User: The target is acylphosphatase from the Patescibacteria group.

Target sequence: MKSVHLIISGQVQGVGFRSWMKHQADILKLTGWVKNRPDGAVEAIVSGQESSVNKLVTVCREGAPGSVVNSLTVASISNKECFSEFF

Starting minibinder: SRRAERRFARRVLKEFLREVGQPADYFDRENEREIVRKQAEFARREGFARLSREERRRRLLEYLRRALGPLAELQ

Predicted starting complex, target first:
Amino acid sequence: MKSVHLIISGQVQGVGFRSWMKHQADILKLTGWVKNRPDGAVEAIVSGQESSVNKLVTVCREGAPGSVVNSLTVASISNKECFSEFF
Amino acid sequence: SRRAERRFARRVLKEFLREVGQPADYFDRENEREIVRKQAEFARREGFARLSREERRRRLLEYLRRALGPLAELQ
Repeated sequence: MKSVHLIISGQVQGVGFRSWMKHQADILKLTGWVKNRPDGAVEAIVSGQESSVNKLVTVCREGAPGSVVNSLTVASISNKECFSEFF
Repeated sequence: SRRAERRFARRVLKEFLREVGQPADYFDRENEREIVRKQAEFARREGFARLSREERRRRLLEYLRRALGPLAELQ
């Protein structure tokens, strides 16, 4: 089990990024949540198997179709449990 | 199952956000609605109907702490 906090900056709001990320998380069997920040970034907590969390981070660096990811900050966190799905 | 239950769950979520030092609007309305729904599902699954309001509050705060992660650390 690995849990990370993500801050994703760039052209990432209003381009379907959250819906795309929820889809990727579902495929990878990850839980957590994703939200838009007032400063224009996307923020998430992602939890699950370490290899799947690492894969999600990799695809987030590439970004959803139509998005532009300028930076992605990853921080390990102590959360051991999340909801039974990804929001 | 009722508007009152959703209102209670929303109040507990706002209390949780205050306790961890995040603003009341930390989640947008869509995310808030889903979190409120999940609280209600958890309460029904765990049989909260027989619990006092204070016991329900404590259990939901614990649930949110586990489910939403260490938001106090994200400040």

Expert: All structures and changes in binding here are computed predictions, not measurements.

User: What does Lys38→Arg do in the binder?

Expert: The mutant ranks higher and becomes the parent sequence. In helix 2, either side chain forms a salt bridge with target Glu85 and rests against Glu85 and Phe87. Arginine's broad, flat charged group may suit these acidic and aromatic neighbours, but the unchanged contacts do not explain the gain.

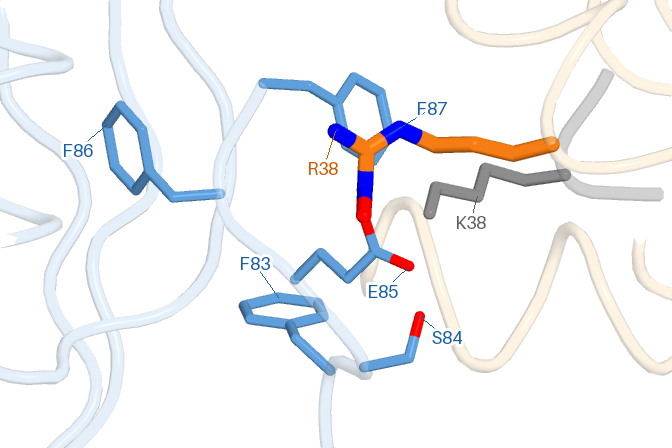
Binder Lys38→Arg, with the old side chain gray, the new one orange, and target residues including Glu85 and Phe87 blue. Dashes in these pictures mark polar contacts in a single prediction; the text goes by what most predictions agree on, which may be fewer bonds.

User: What about Glu73→Asn?

Expert: It ranks far lower, so Glu73 stays. This residue, in the loop after helix 3, hydrogen-bonds to target Ser78. Asparagine may be too short to take over, though the mutant has no reliably predicted pose to confirm that.

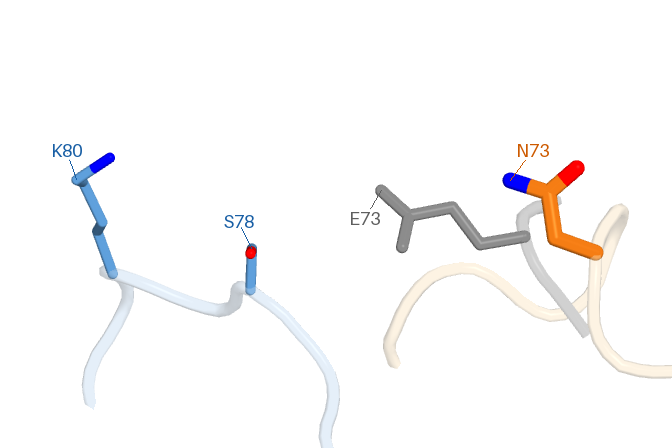
Binder Glu73→Asn beside target Ser78 and Lys80.

User: How does Arg65→Asp fare?

Expert: This one ranks higher and is carried forward. The arginine in helix 3 has no lasting target contact, whereas aspartate forms a salt bridge with target Lys80. Binder Pro70 also gains contact with that lysine. Placing a negative charge near it probably accounts for the improvement.

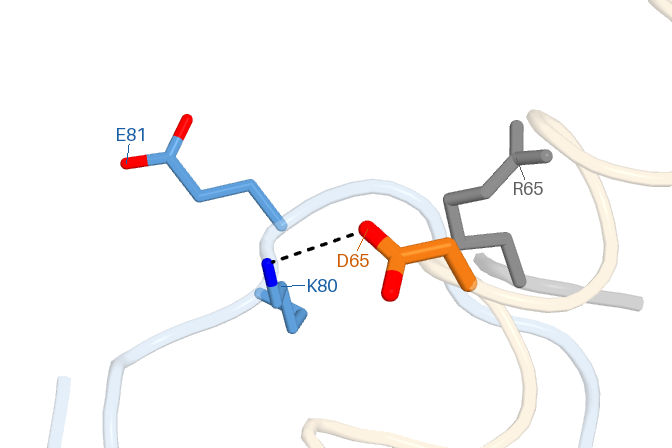
Binder Arg65→Asp near target Lys80 and Glu81.

User: And Tyr26→Phe?

Expert: Phenylalanine ranks higher and joins the parent sequence. This loop residue still lies against target Trp33 and Lys35 and keeps its backbone hydrogen bond to Lys35, but gives up its packing and hydrogen bond with Glu43. Meanwhile, binder Arg66, Ala67 and Leu68 gain packing against target Phe83, Phe87 and Trp33, respectively. Removing the hydroxyl may let helix 3 settle onto those rings.

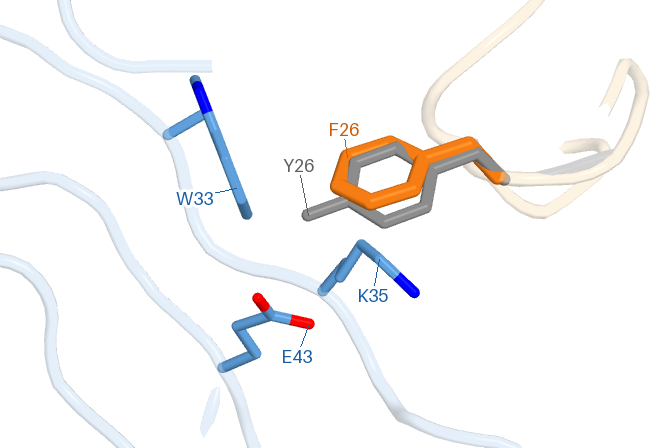
Binder Tyr26→Phe with target Trp33, Lys35 and Glu43.

User: What happens with Pro70→Gly?

Expert: The mutant ranks far lower and is dropped. Proline, in the loop after helix 3, sits against target Ile77 and Ser78, while glycine only grazes Ile45 and Ile77. Exchanging a rigid residue for the most flexible one may loosen the loop.

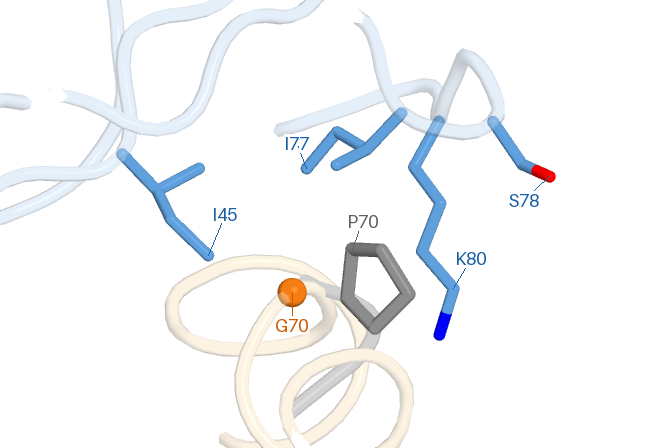
Binder Pro70→Gly among target Ile45, Ile77, Ser78 and Lys80.

User: How does Glu73→Asn do in the current parent sequence?

Expert: Again it ranks far lower, and glutamate stays. Glutamate touches target Ser78 and hydrogen-bonds to its backbone and side chain; asparagine holds no steady contact. Binder Phe27 and Ala67 also lose their packing against target Lys35 and Phe87, and binder Glu30 loses its salt bridge to target Arg18, suggesting a wider shift.

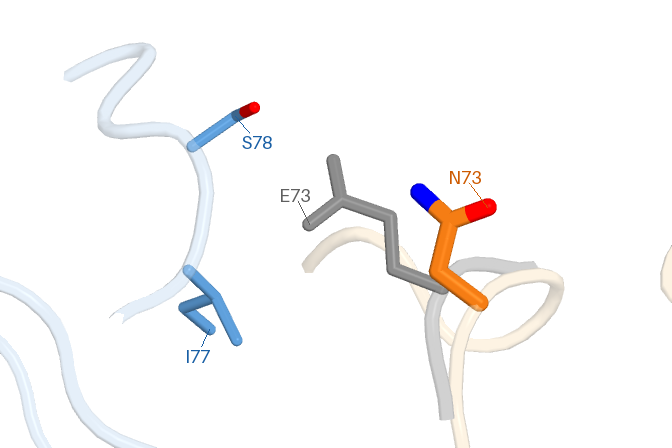
Binder Glu73→Asn next to target Ile77 and Ser78.

User: And Glu73→Ser?

Expert: Serine ranks lower and is not kept. The contacts with target Ser78 disappear, and binder Arg66 leaves target Phe83. Serine can hydrogen-bond, as asparagine can, so glutamate's reach or charge is probably what matters.

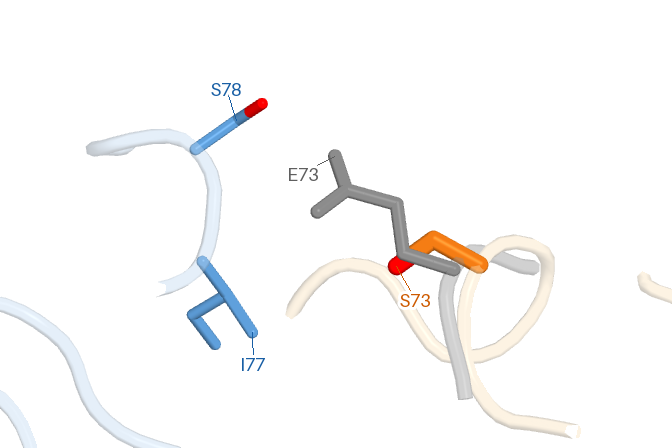
Binder Glu73→Ser with target Ile77 and Ser78.

User: What comes of Pro70→Tyr?

Expert: It ranks far lower, leaving proline in place. The mutant cannot be positioned on the target with confidence, so its contacts are unknown. Tyrosine may be too bulky for the spot where proline meets target Ile77 and Ser78.

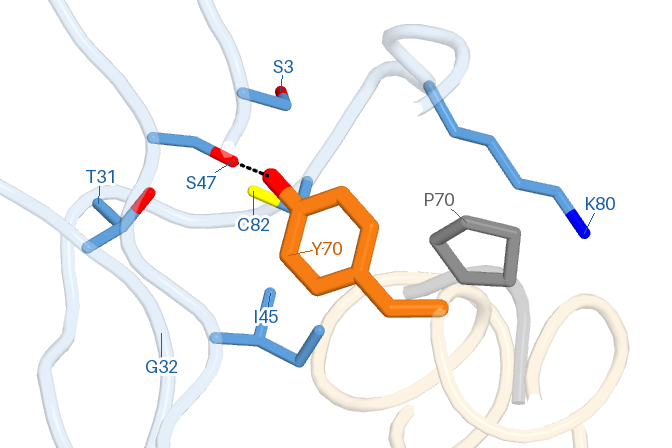
Binder Pro70→Tyr with target residues including Thr31, Ile45 and Lys80.

User: What about Leu68→Lys?

Expert: This substitution ranks far lower and is discarded. Leucine in helix 3 nestles against target Trp33 and Phe87, and its backbone hydrogen-bonds to Trp33. No dependable pose emerges for lysine, plausibly because burying a charge in this hydrophobic patch is costly.

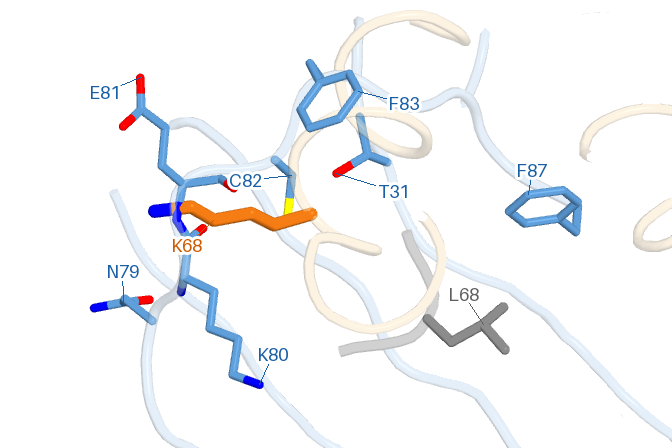
Binder Leu68→Lys overlaid on the parent's pose, near target residues including Lys80, Phe83 and Phe87.

User: How does Leu71→Phe compare?

Expert: It ranks far lower, so leucine remains. Both versions of this loop residue contact target Trp33. With phenylalanine, binder Leu74 loses its own contact with Trp33, while binder Glu73 gains one with target Ile77. The larger ring may crowd the loop, though these small shifts hardly explain so large a drop.

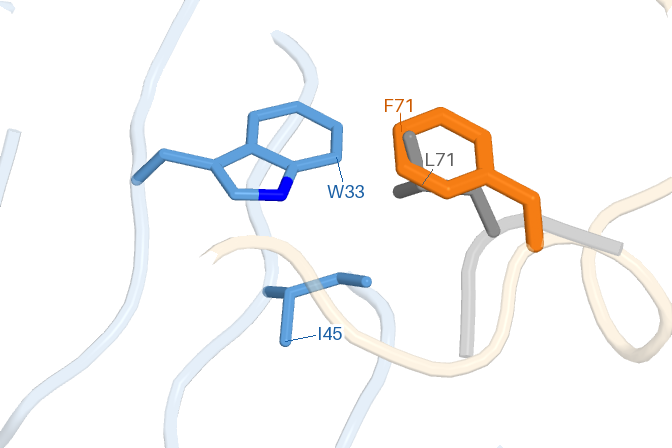
Binder Leu71→Phe beside target Trp33 and Ile45.

User: What does Asn31→Leu do?

Expert: The mutant ranks higher and becomes the parent sequence. Asparagine in helix 2 hydrogen-bonds to the backbone of target Val34; leucine instead packs against Trp33, Lys35 and Phe87. Covering those rings and the lysine's hydrocarbon stem seems to outweigh the lost bond. Binder Asp28 also gains contact with target Lys35 as binder Phe27 loses it, and binder Asp28 and Arg38 gain hydrogen bonds to the target backbone at Asn36 and Phe86, respectively.

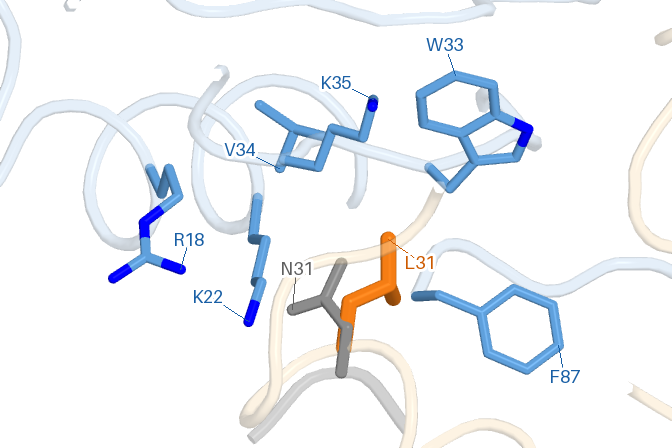
Binder Asn31→Leu with target residues including Trp33, Val34, Lys35 and Phe87.

User: With Leu31 in the binder, what about Pro70→Gly?

Expert: Glycine still ranks far lower and is set aside. Packing against target Ile77 and Ser78 gives way to glancing contact with Ile45, Ile77 and Lys80. Binder Glu73 picks up target Ile77, but binder Leu68 loses its backbone hydrogen bond to target Trp33, consistent with a loosened loop disturbing the adjoining helix.

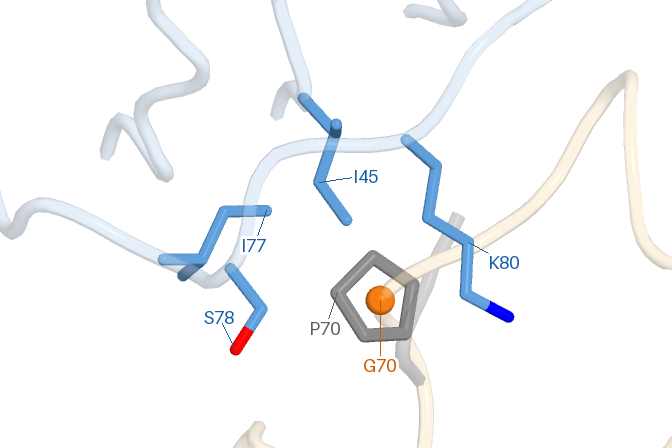
Binder Pro70→Gly near target Ile45, Ile77, Ser78 and Lys80.

User: And Glu73→Asn in this background?

Expert: It ranks lower, so glutamate is retained. The hydrogen bonds to target Ser78 again go unreplaced, and binder Pro70 loses contact with that serine too. Glutamate appears to fasten this loop to the target.

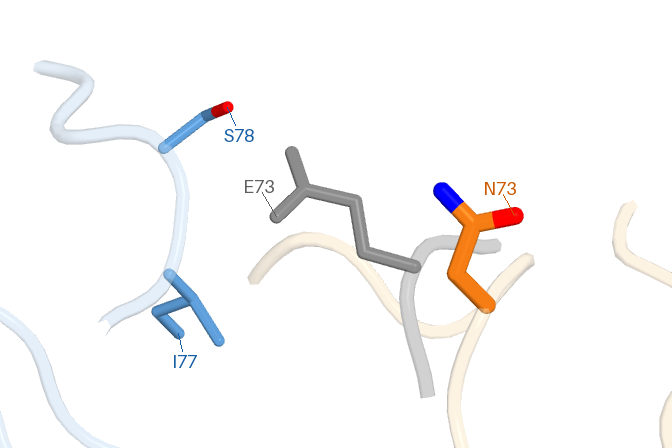
Binder Glu73→Asn alongside target Ile77 and Ser78.

User: How does Ile35→Tyr turn out?

Expert: Tyrosine ranks far lower and is rejected. Isoleucine in helix 2 leans on target Phe87, whereas the mutant's placement is uncertain. There may be no room for a large ring with a polar tip.

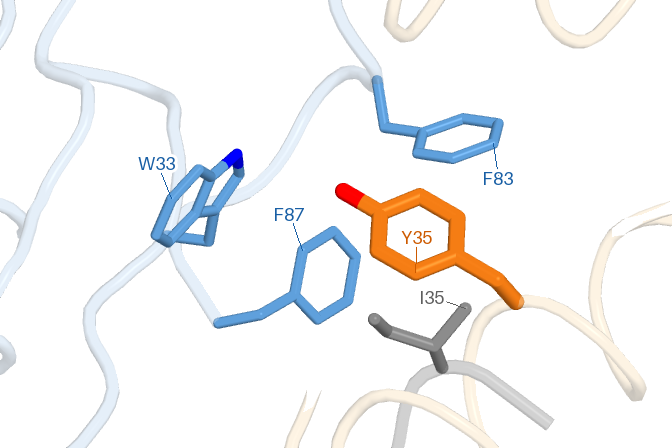
Binder Ile35→Tyr with target Trp33, Phe83 and Phe87.

User: What about Leu31→Gln?

Expert: The mutant ranks far lower, and leucine stays. Glutamine hydrogen-bonds to the backbone of target Val34, as asparagine does, and still touches Lys35, but loses Trp33 and Phe87. Binder Asp28 also lets go of target Lys35 and Asn36, and binder Glu30 of target Arg18. Both amides thus trail leucine, suggesting that hydrophobic packing matters more here than the hydrogen bond.

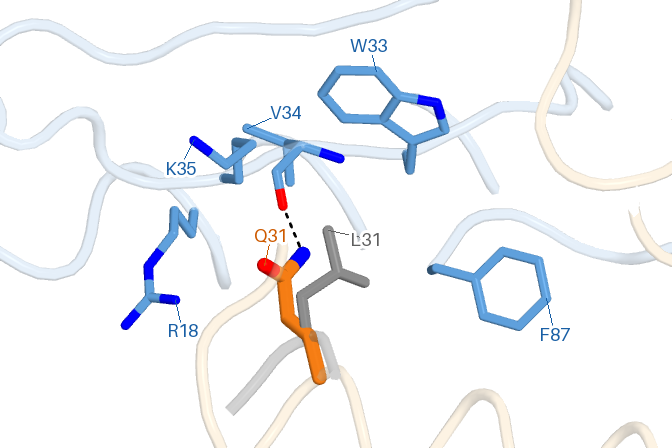
Binder Leu31→Gln among target Arg18, Trp33, Val34, Lys35 and Phe87.

User: What is the effect of Val12→Ala?

Expert: It ranks about the same, and the parent sequence keeps valine. Neither residue at this helix 1 position makes steady contact with the target, which probably explains the tolerance.

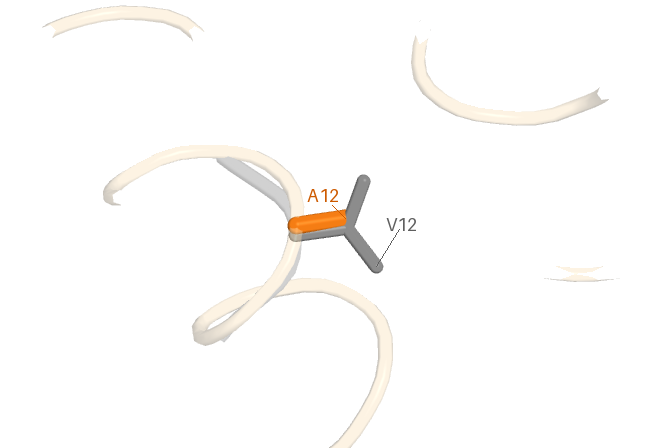
Binder Val12→Ala, with no target residue close enough to draw.

User: And Glu34→Arg?

Expert: The ranking is essentially unchanged, so glutamate remains. In helix 2 it only brushes target Phe87, and arginine brushes Phe87 and Lys22. Binder Arg38 loses its hydrogen bond to the backbone of target Phe86 and sits near the like charge of target Lys22, at no evident cost. Binder position 34 seems peripheral enough to accept either charge.

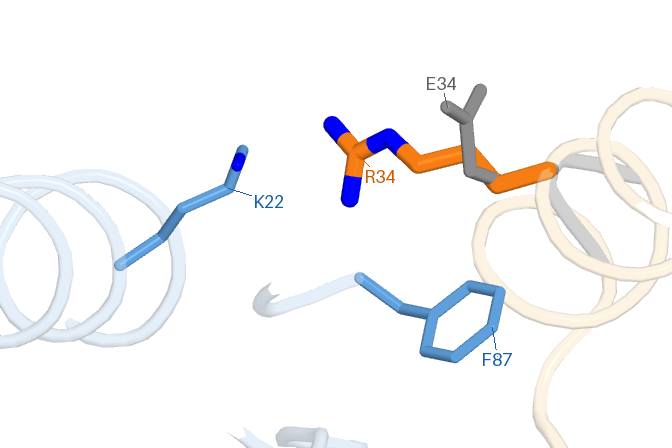
Binder Glu34→Arg near target Lys22 and Phe87.

User: How does Pro70→Ala fare?

Expert: Alanine ranks roughly level with proline and is not adopted. Packing against target Ile77 and Ser78 fades to light contact with those residues, Ile45 and Lys80, and binder Asp28 comes off target Lys35. Since alanine loses close packing without penalty, glycine's drop more likely reflects its flexibility or complete lack of a side chain.

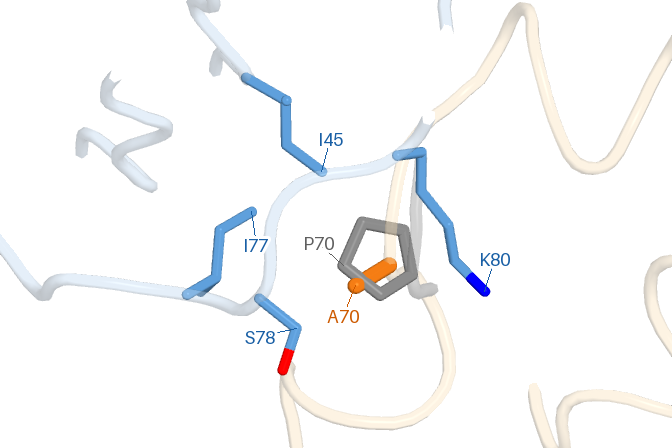
Binder Pro70→Ala with target Ile45, Ile77, Ser78 and Lys80.

User: What happens with Glu30→Leu?

Expert: It ranks far lower and is not carried forward. Glutamate in helix 2 forms salt bridges with target Arg18 and Lys22. Leucine cannot pair with these charges, a likely cause, although the mutant yields no trustworthy pose to inspect.

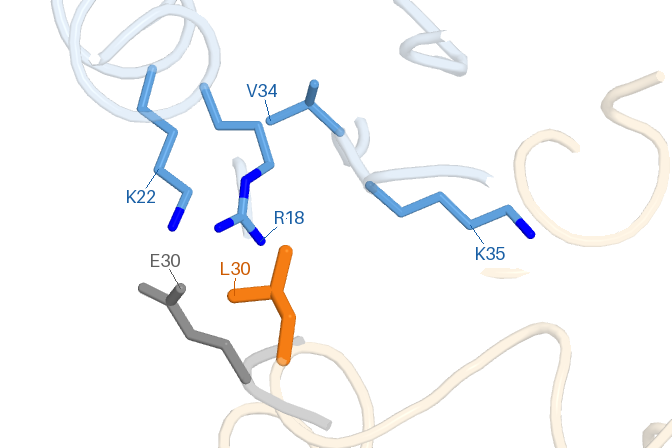
Binder Glu30→Leu overlaid on the parent's pose, with target Arg18, Lys22, Val34 and Lys35.

User: Which design is best overall?

Expert: The one combining Tyr26→Phe, Asn31→Leu, Lys38→Arg and Arg65→Asp. It ranks far higher than the start, and its interface is confidently predicted.

Final sequence: SRRAERRFARRVLKEFLREVGQPADFFDRELEREIVRRQAEFARREGFARLSREERRRRLLEYLDRALGPLAELQ

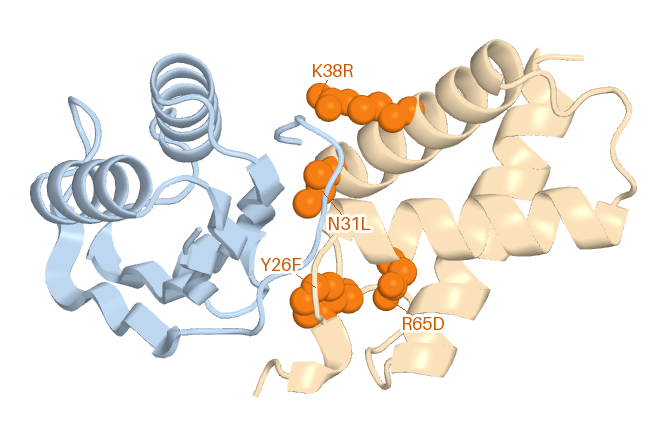
The final complex, with the target pale blue, the binder pale orange, and side chains that differ from the start as orange spheres.

User: What does this target want from a binder?

Expert: The predictions favor hydrophobic cover for the target's aromatic patch. Binder Phe26, Phe27, Leu31, Leu68, Leu71 and Leu74 gather around target Trp33; binder Leu31, Ile35, Ala67 and Leu68 meet target Phe87; and binder Phe42, Tyr63 and Arg66 meet target Phe83.

Around that core, they favor complementary polar side chains: binder Asp28 and Glu30 for target Arg18, with Glu30 also reaching target Lys22, binder Arg38 for target Glu85, binder Asp65 for target Lys80, and binder Glu73 for target Ser78. Proline or alanine suits binder position 70, while positions 12 and 34 tolerate the substitutions tried.

In the binder, the predictions argue against amides at 31, lysine at 68, leucine at 30, shorter neutral residues at 73, glycine at 70, and bulky aromatic rings at 35, 70 and 71. At 26 and 31, they prefer a nonpolar side chain even at the price of a hydrogen bond.